Engineer: The target is an MmcQ/YjbR family DNA-binding protein from Thalassotalea euphylliae: MISFAQQDKPMSDKTMDVSQTMTAKEYQQQGWKTGKVHYLNFEGGFYGIVTDQNEKLLPMNLPKAYRIEGTVLALKGEFMTDMLTTQQWGKLFKINDYKVLELGAESNTH

The starting design is a 76-residue minibinder: QEEEEEELSDEEFIKRIKKLLKWIIEVLKKIEKMIASGDSPERLQDYYFYLEYLIYQFNIWLERFRRAKKKKKKKQ

Structure prediction before any mutation:
């Protein structure tokens, strides 16, 4: 009789909880918006975020450290529909929470 | 890379900058009212973010104007 089948179970279940890397799809499944930061060089230049569902977010509070072309974010937030913008691009968006999934390739900040 | 700012008149630049200044002033008045009333502290933070956004846009438009003026002088 061999009991290793009953109780020599590897404790690897705990290691599954240690992985903190999530994909954009996994964040989307948790209700996050995911998208990419773009520098838009019309109307004098500004940063916007285009989500994977082609929503155009004009972030009012994107940290300067992440104003880098190509930065990929997972976001939670809300549109500020009662606040006016000067751009004819996107809708004003307040970021309530974010995760940086990928930092942009270059230090192309403005 | 379009030169849209070069095509705007000085009058149009000033008009847009004045509009941004007016919005900044209106947001400041709203913030003052909310501080005095003491209600809606979460909304106050929204307006702080919005003020920062408007000031950033104002500075961008000032720089656009300065660059457009400089380009007009350099073009022959």
């Amino acid at each position: 009789m061999i009991s290793f089948a009953q109780q020599d179970k590897p404790m690897s279940d705990k290691t599954m909880d240690v992985s903190q890397t999530m994909t954009a799809k996994e964040y989307q499944q948790q209700g996050w918006k995911t998208g990419k930061v773009h520098y838009l060089n019309f109307e004098g230049g500004f940063y916007g975020i285009v989500t994977d569902q082609n929503e155009k977010l004009l972030p009012m509070n994107l940290p300067k450290a992440y104003r880098i072309e190509g930065t990929v974010l997972a976001l939670k937030g809300e549109f500020m529909t009662d606040m006016l913008t000067t751009q004819q691009w996107g809708k004003l968006f307040k970021i309530n929470d974010y995760k940086v999934l990928e930092l942009g390739a270059e230090s192309n900040t403005h | 890379q379009e030169e849209e700012e070069e095509e705007l008149s000085d009058e149009e630049f000033i008009k847009r900058i004045k509009k941004l200044l007016k919005w900044i002033i209106e947001v400041l008045k709203k913030i003052e009212k909310m501080i005095a009333s003491g209600d809606s502290p979460e909304r106050l933070q929204d307006y702080y973010f919005y003020l920062e956004y408007l000031i950033y846009q104002f500075n961008i438009w000032l720089e656009r104007f300065r660059r457009a003026k400089k380009k007009k002088k350099k073009k022959q």

Where do they meet?

Analyst: Mainly the binder's second helix lies across target strands and loops. The site includes hydrophobic Met60, Met83, Leu84 and Leu92, and charged Glu43, Glu78, Asp82 and Lys94. All structures and outcomes here are computed, not measured.

Engineer: The first candidate is R43Y, in the second helix, where arginine forms a salt bridge with target Asp82. How does it fare against the start?

Analyst: It is predicted to fare worse, with no reliable placement on the target. Tyrosine probably cannot replace the charge pairing.

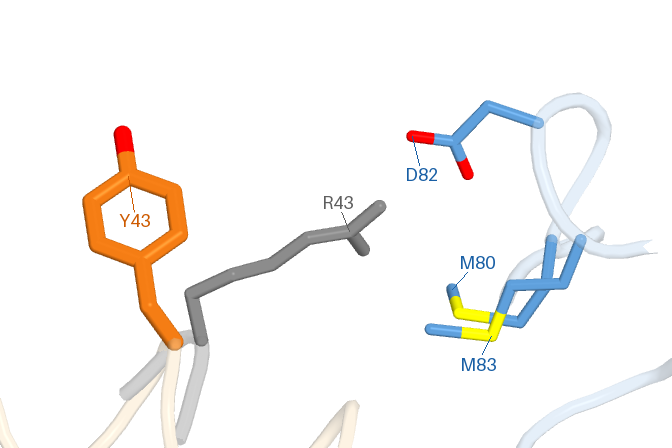
R43Y on the earlier pose near target Met80, Asp82 and Met83, with the old side chain gray, the new orange and target residues blue. Each close-up shows one of several predicted models, with close polar atoms joined by dashes; the text goes by what most predictions agree on, which may be fewer bonds.

Engineer: E42K changes a neighboring glutamate with no steady target contact. Is binding predicted to strengthen?

Analyst: Yes, and this becomes the incumbent, the best design so far. The lysine only grazes target Glu78 and Lys94, but a positive charge plausibly suits Glu78 better.

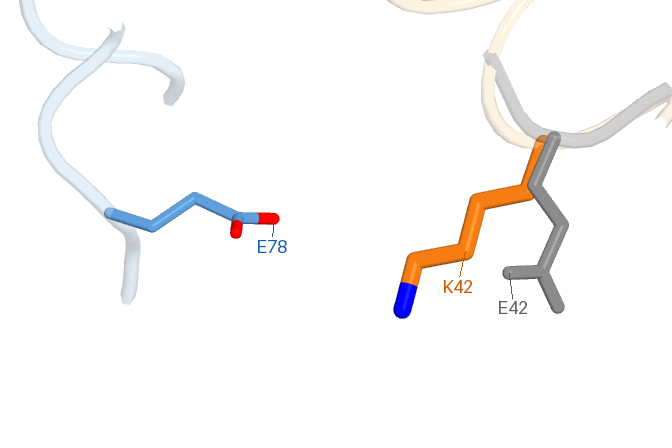
E42K beside target Glu78.

Engineer: Late in that helix, Arg64 rests against target Gly44. What does R64A do to affinity?

Analyst: It raises predicted affinity and is carried forward. Alanine makes no lasting contact, so the contacts don't explain the gain.

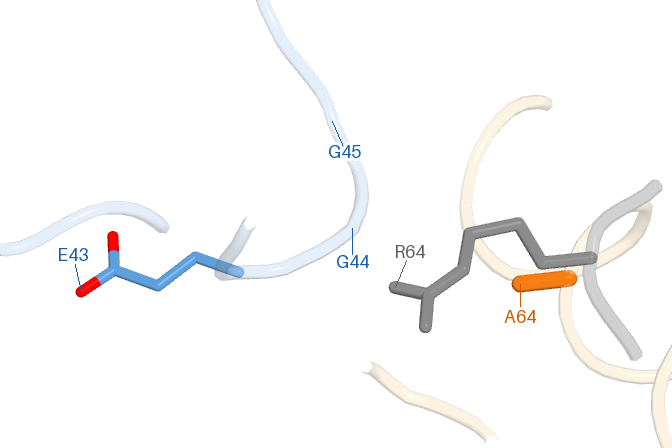
R64A near target Glu43, Gly44 and Gly45.

Engineer: Next is R43Q/Y53K/Y56R, all in the second helix. Arg43 pairs with target Asp82, and Tyr56 skims target Tyr47 and Arg67. Tyr53 covers target Met60 and Leu92 and hydrogen-bonds to Gln87 and the Thr86 backbone. Does binding drop?

Analyst: Yes, predicted binding drops sharply, leaving no dependable pose. Losing the salt bridge or either ring could be responsible.

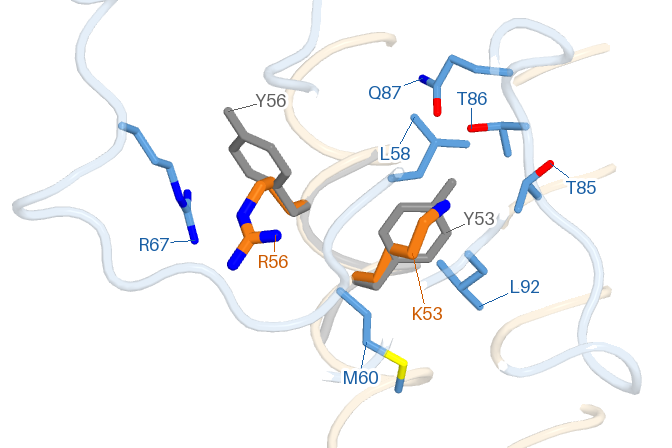
Y53K and Y56R on the earlier pose, near target Met60, Arg67, Gln87 and Leu92.

Engineer: Binder Gln57 hydrogen-bonds to target Thr86 and Gln87. Does Q57H hold on as well?

Analyst: About as well in the prediction, so the incumbent stays. Histidine lies against target Phe46 instead, suggesting those hydrogen bonds are replaceable.

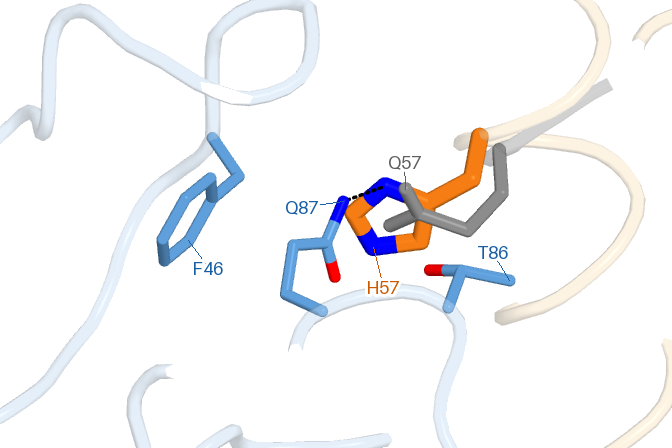
Q57H with target Phe46, Thr86 and Gln87.

Engineer: Glu4, in the binder's opening loop, brushes target Asn41. How does E4R compare?

Analyst: It is predicted to fare about equally and isn't kept. Arginine brushes the same residue, so charge seems unimportant at this edge.

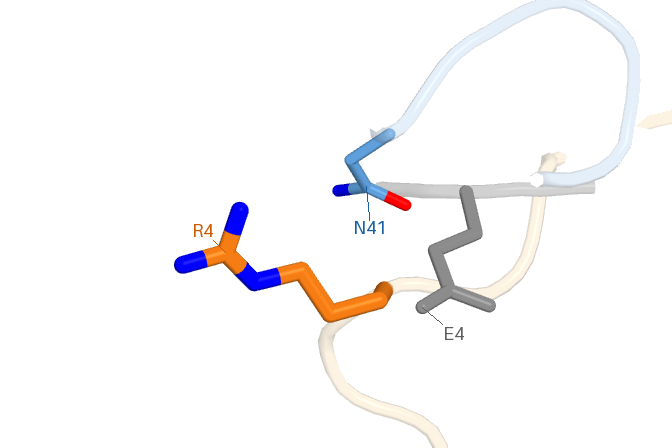
E4R near target Asn41, with the old binder laid onto the new pose.

Engineer: Y53R alone replaces the ring that meets target Met60, Leu92, Thr86 and Gln87. Is binding predicted to be stronger?

Analyst: No, much weaker, and the binder finds no convincing position. A flexible, charged chain is probably a poor substitute for a flat ring on this hydrophobic surface.

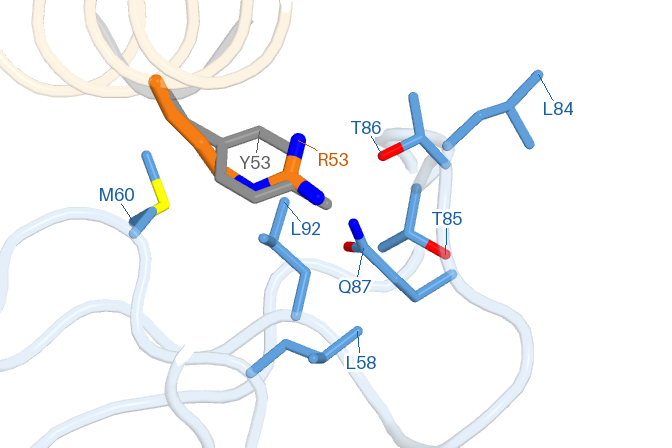
Y53R on the earlier pose, among target Met60, Thr86, Gln87 and Leu92.

Engineer: Consider Y47F/Y50L/Q57N. Binder Tyr47 leans on target Met83, and Gln57 bonds to target Thr86 and Gln87. Tyr50 contacts target Met83, Leu84 and Leu92, hydrogen-bonding to the Leu84 backbone. What happens to affinity?

Analyst: Predicted affinity hardly changes, and the incumbent stands. Phe47 keeps target Met83, Leu50 keeps Met83 and Leu92, and Asn57 meets Phe46. The pose shifts: binder Trp23 trades target Leu84 for Gln87 and Leu92, and binder Glu52 pairs with target Arg67. These gains may offset the lost hydrogen bonds.

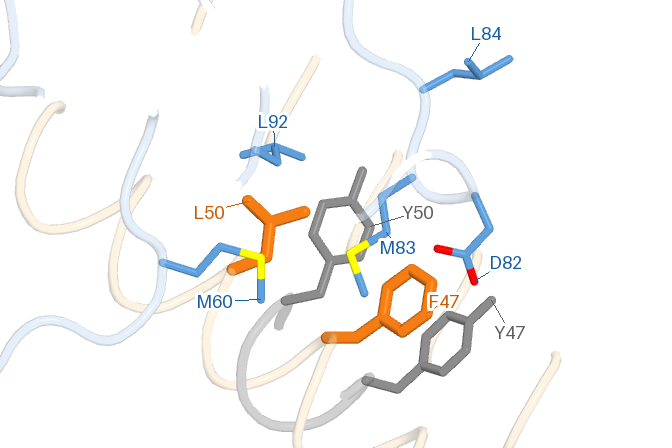
Y50L and Y47F near target Met83, Leu84 and Leu92.

Engineer: In W23N/K42Y/Y50W, first-helix Trp23 starts against target Leu84, Thr85 and Thr86, Lys42 grazes target Lys94, and Tyr50 has the contacts just described. Does binding drop?

Analyst: Yes, steeply in the prediction, with no trustworthy pose. Asparagine offers little hydrophobic surface, position 42 loses its charge, and tryptophan may crowd position 50, but the effects can't be separated.

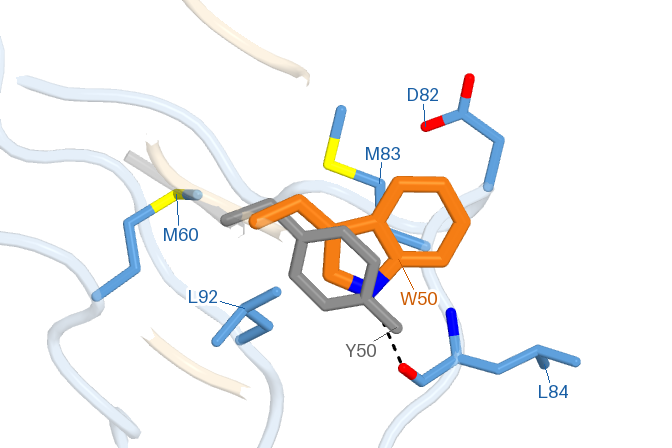
Y50W near target Met60, Met83, Leu84 and Leu92.

Engineer: F13I/W23M/Y47W changes first-helix Phe13, which has no stable target contact, Trp23 on target Leu84 through Thr86, and Tyr47 on target Met83. Does it hold on as well?

Analyst: Even better, by prediction, and all three edits join the incumbent. Ile13 stays off the target, Met23 keeps target Leu84 and Thr86, and Trp47 keeps Met83. The hydrophobic fit may improve, though no single edit can take credit.

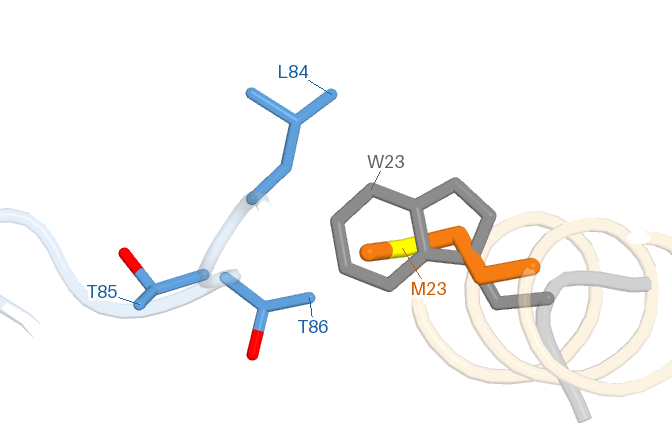
W23M beside target Leu84, Thr85 and Thr86.

Engineer: Now L20S/K42R/D46V. First-helix Leu20 touches target Thr86, and Lys42 now has a salt bridge with target Glu78. Second-helix Asp46 lies against target Met80 and pairs with Lys94. How does this fare?

Analyst: Far worse in the prediction. Ser20 scarcely reaches target Thr86, Arg42 loses steady contact, and Val46 touches target Lys94 without pairing. The pose shifts, and despite some new contacts, binder Arg16 and Arg43 lose their salt bridges too. The lost charge pairs are a likely cause.

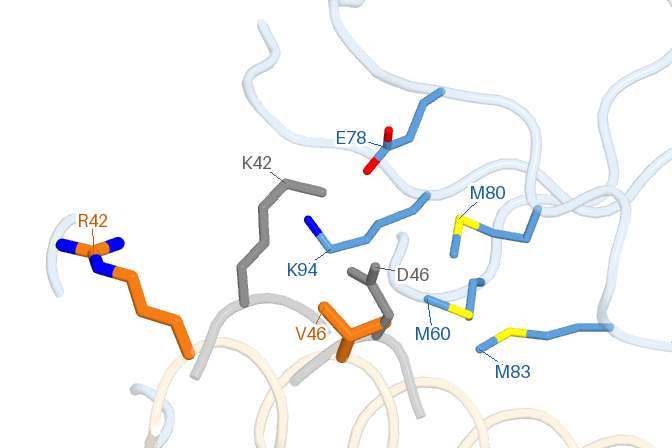
D46V and K42R near target Glu78, Met80 and Lys94.

Engineer: D46L alone replaces that aspartate by target Met80 and Lys94. Is it predicted to bind more strongly?

Analyst: No, far more weakly. Leucine touches target Met80, Met83 and Lys94, but its position's salt bridge disappears, along with binder Lys42's bridge to Glu78 and binder Gln45's hydrogen bond to Lys94. Aspartate seems to support a polar network that hydrophobic contact cannot replace.

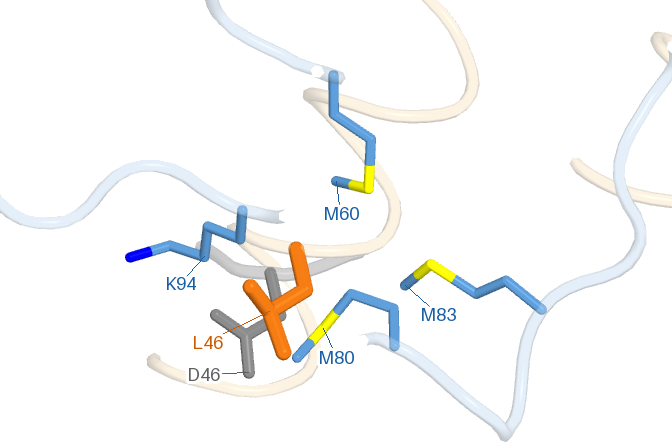
D46L among target Met80, Met83 and Lys94.

Engineer: What does Y50V do to affinity, given that Tyr50 spans target Met83, Leu84 and Leu92?

Analyst: It greatly reduces predicted affinity, and the placement becomes uncertain. Valine is probably too short for that patch, and cannot reproduce the hydroxyl's bond.

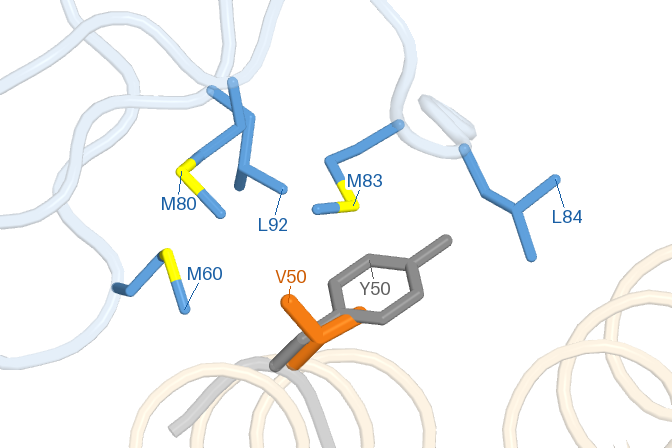
Y50V near target Met83, Leu84 and Leu92.

Engineer: Y50I puts a slightly larger side chain in place of the same tyrosine. Does binding drop?

Analyst: Yes, predicted binding again falls heavily, with no settled pose. Leucine was tolerated alongside other edits, so shape may matter: isoleucine and valine branch next to the backbone, which limits reach and suits helices less.

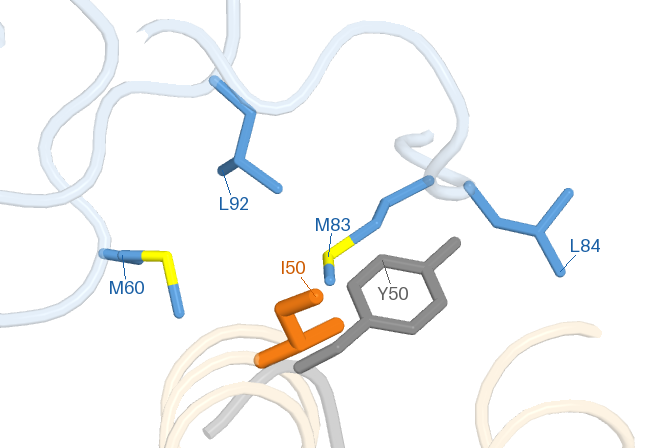
Y50I near target Met60, Met83, Leu84 and Leu92.

Engineer: Adjacent Phe49 lies against target Met60, Asn61 and Lys94. Does F49I hold on as well?

Analyst: It is predicted to hold on better, becoming the incumbent. Isoleucine keeps Met60 and Asn61 but leaves Lys94. Binder Tyr50 now reaches target Met60, so the smaller neighbor may let it settle in, although binder Gln45 and Tyr53 lose hydrogen bonds to target Lys94 and Gln87, respectively.

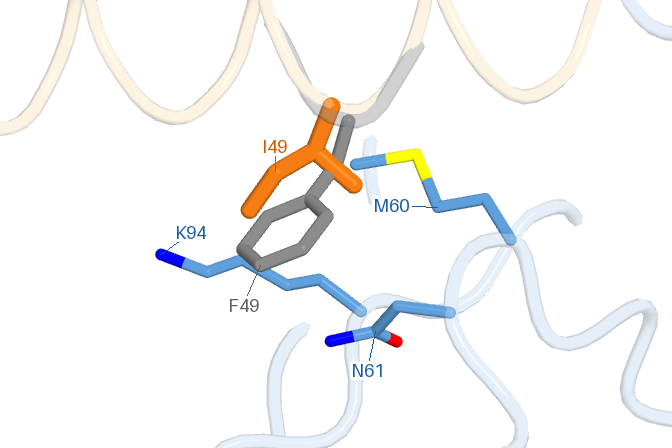
F49I with target Met60, Asn61 and Lys94.

Engineer: Leu8, in the binder's opening loop, has no persistent target contact. How does L8Y fare?

Analyst: Better in the prediction, so it is carried forward. Tyrosine hydrogen-bonds to the backbone of target Glu43, plausibly anchoring the loop. Binder Lys19 also meets target Thr86, and Tyr53 regains its bond to Gln87.

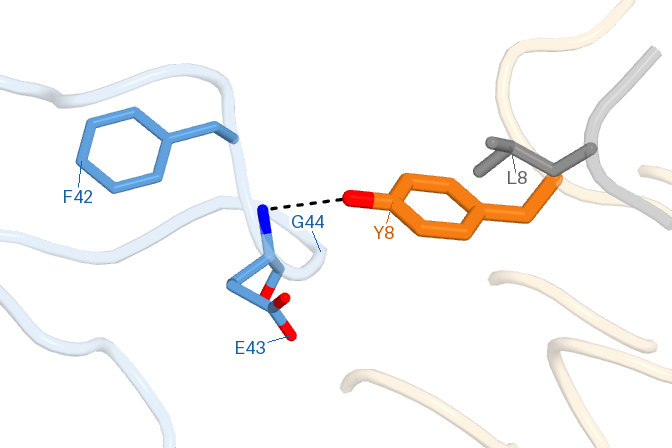
L8Y beside target Phe42, Glu43 and Gly44.

Engineer: First-helix Arg16 forms a salt bridge with target Glu43. Is R16P predicted to bind more strongly?

Analyst: No, more weakly. Proline makes no steady contact, and the contacts just gained by binder Tyr8, Lys19 and Tyr53 vanish. Both the missing charge and helix distortion could contribute.

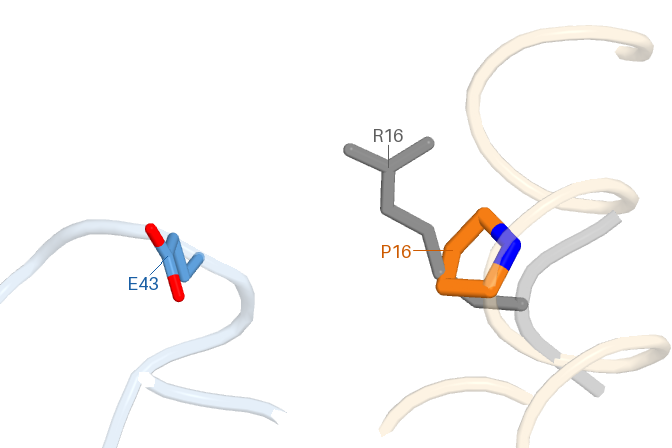
R16P near target Glu43.

Engineer: E7G/Y50R/Y56F changes loop residue Glu7, with no regular target contact, Tyr50 on the target's methionines and leucines, and Tyr56 against target Arg67. What happens to affinity?

Analyst: Predicted affinity falls greatly, and no credible pose emerges. A charge in the hydrophobic patch is the likeliest cause, though Y50R isn't isolated.

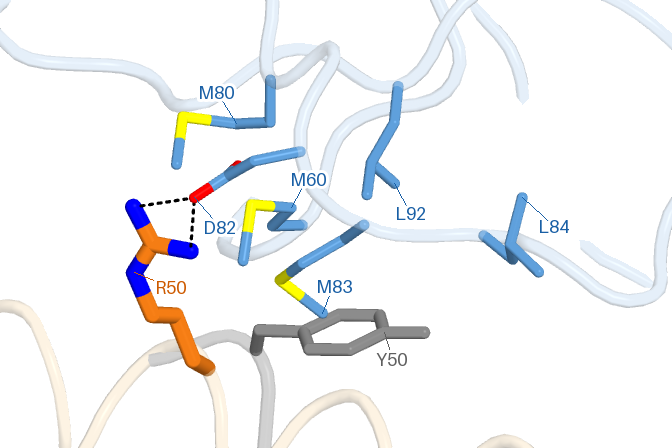
Y50R near target Met60, Met83, Leu84 and Leu92.

Engineer: Which design is best overall?

Analyst: The one carrying L8Y/F13I/W23M/E42K/Y47W/F49I/R64A, predicted to be far better than the start, with a confidently modelled interface: QEEEEEEYSDEEIIKRIKKLLKMIIEVLKKIEKMIASGDSPKRLQDWYIYLEYLIYQFNIWLEAFRRAKKKKKKKQ

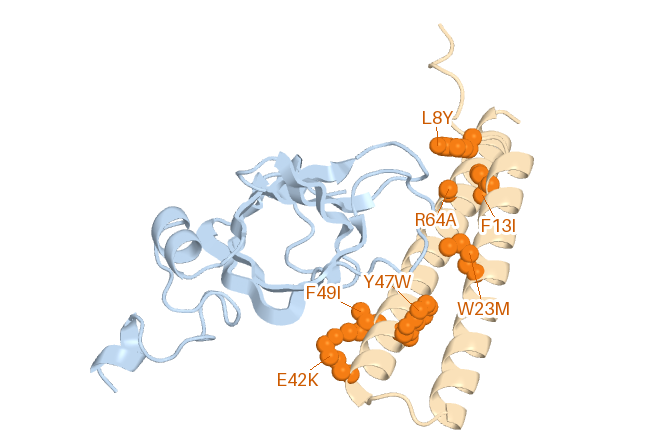
The final complex, with the target pale blue, the binder pale orange and side chains that differ from the start as orange spheres.

Engineer: What does this target want from a binder?

Analyst: The predictions favor tyrosines at binder positions 50 and 53, covering the hydrophobic patch around target Met60 and Leu92 and hydrogen-bonding at its rim. Hydrophobic Met23, Trp47 and Ile49 flank them, with isoleucine preferred to phenylalanine at 49.

Around that center, they favor complementary charges: binder Arg16 with target Glu43, Lys42 with Glu78, Arg43 with Asp82, and Asp46 with Lys94. Tyrosine at binder position 8 adds a bond to the target's backbone, alanine beats arginine at 64, and positions 4 and 57 appear tolerant.

They disfavor valine or isoleucine at 50, positive charge at 53 and probably 50, proline at 16, and trading the salt bridges at 43 or 46 for uncharged bulk.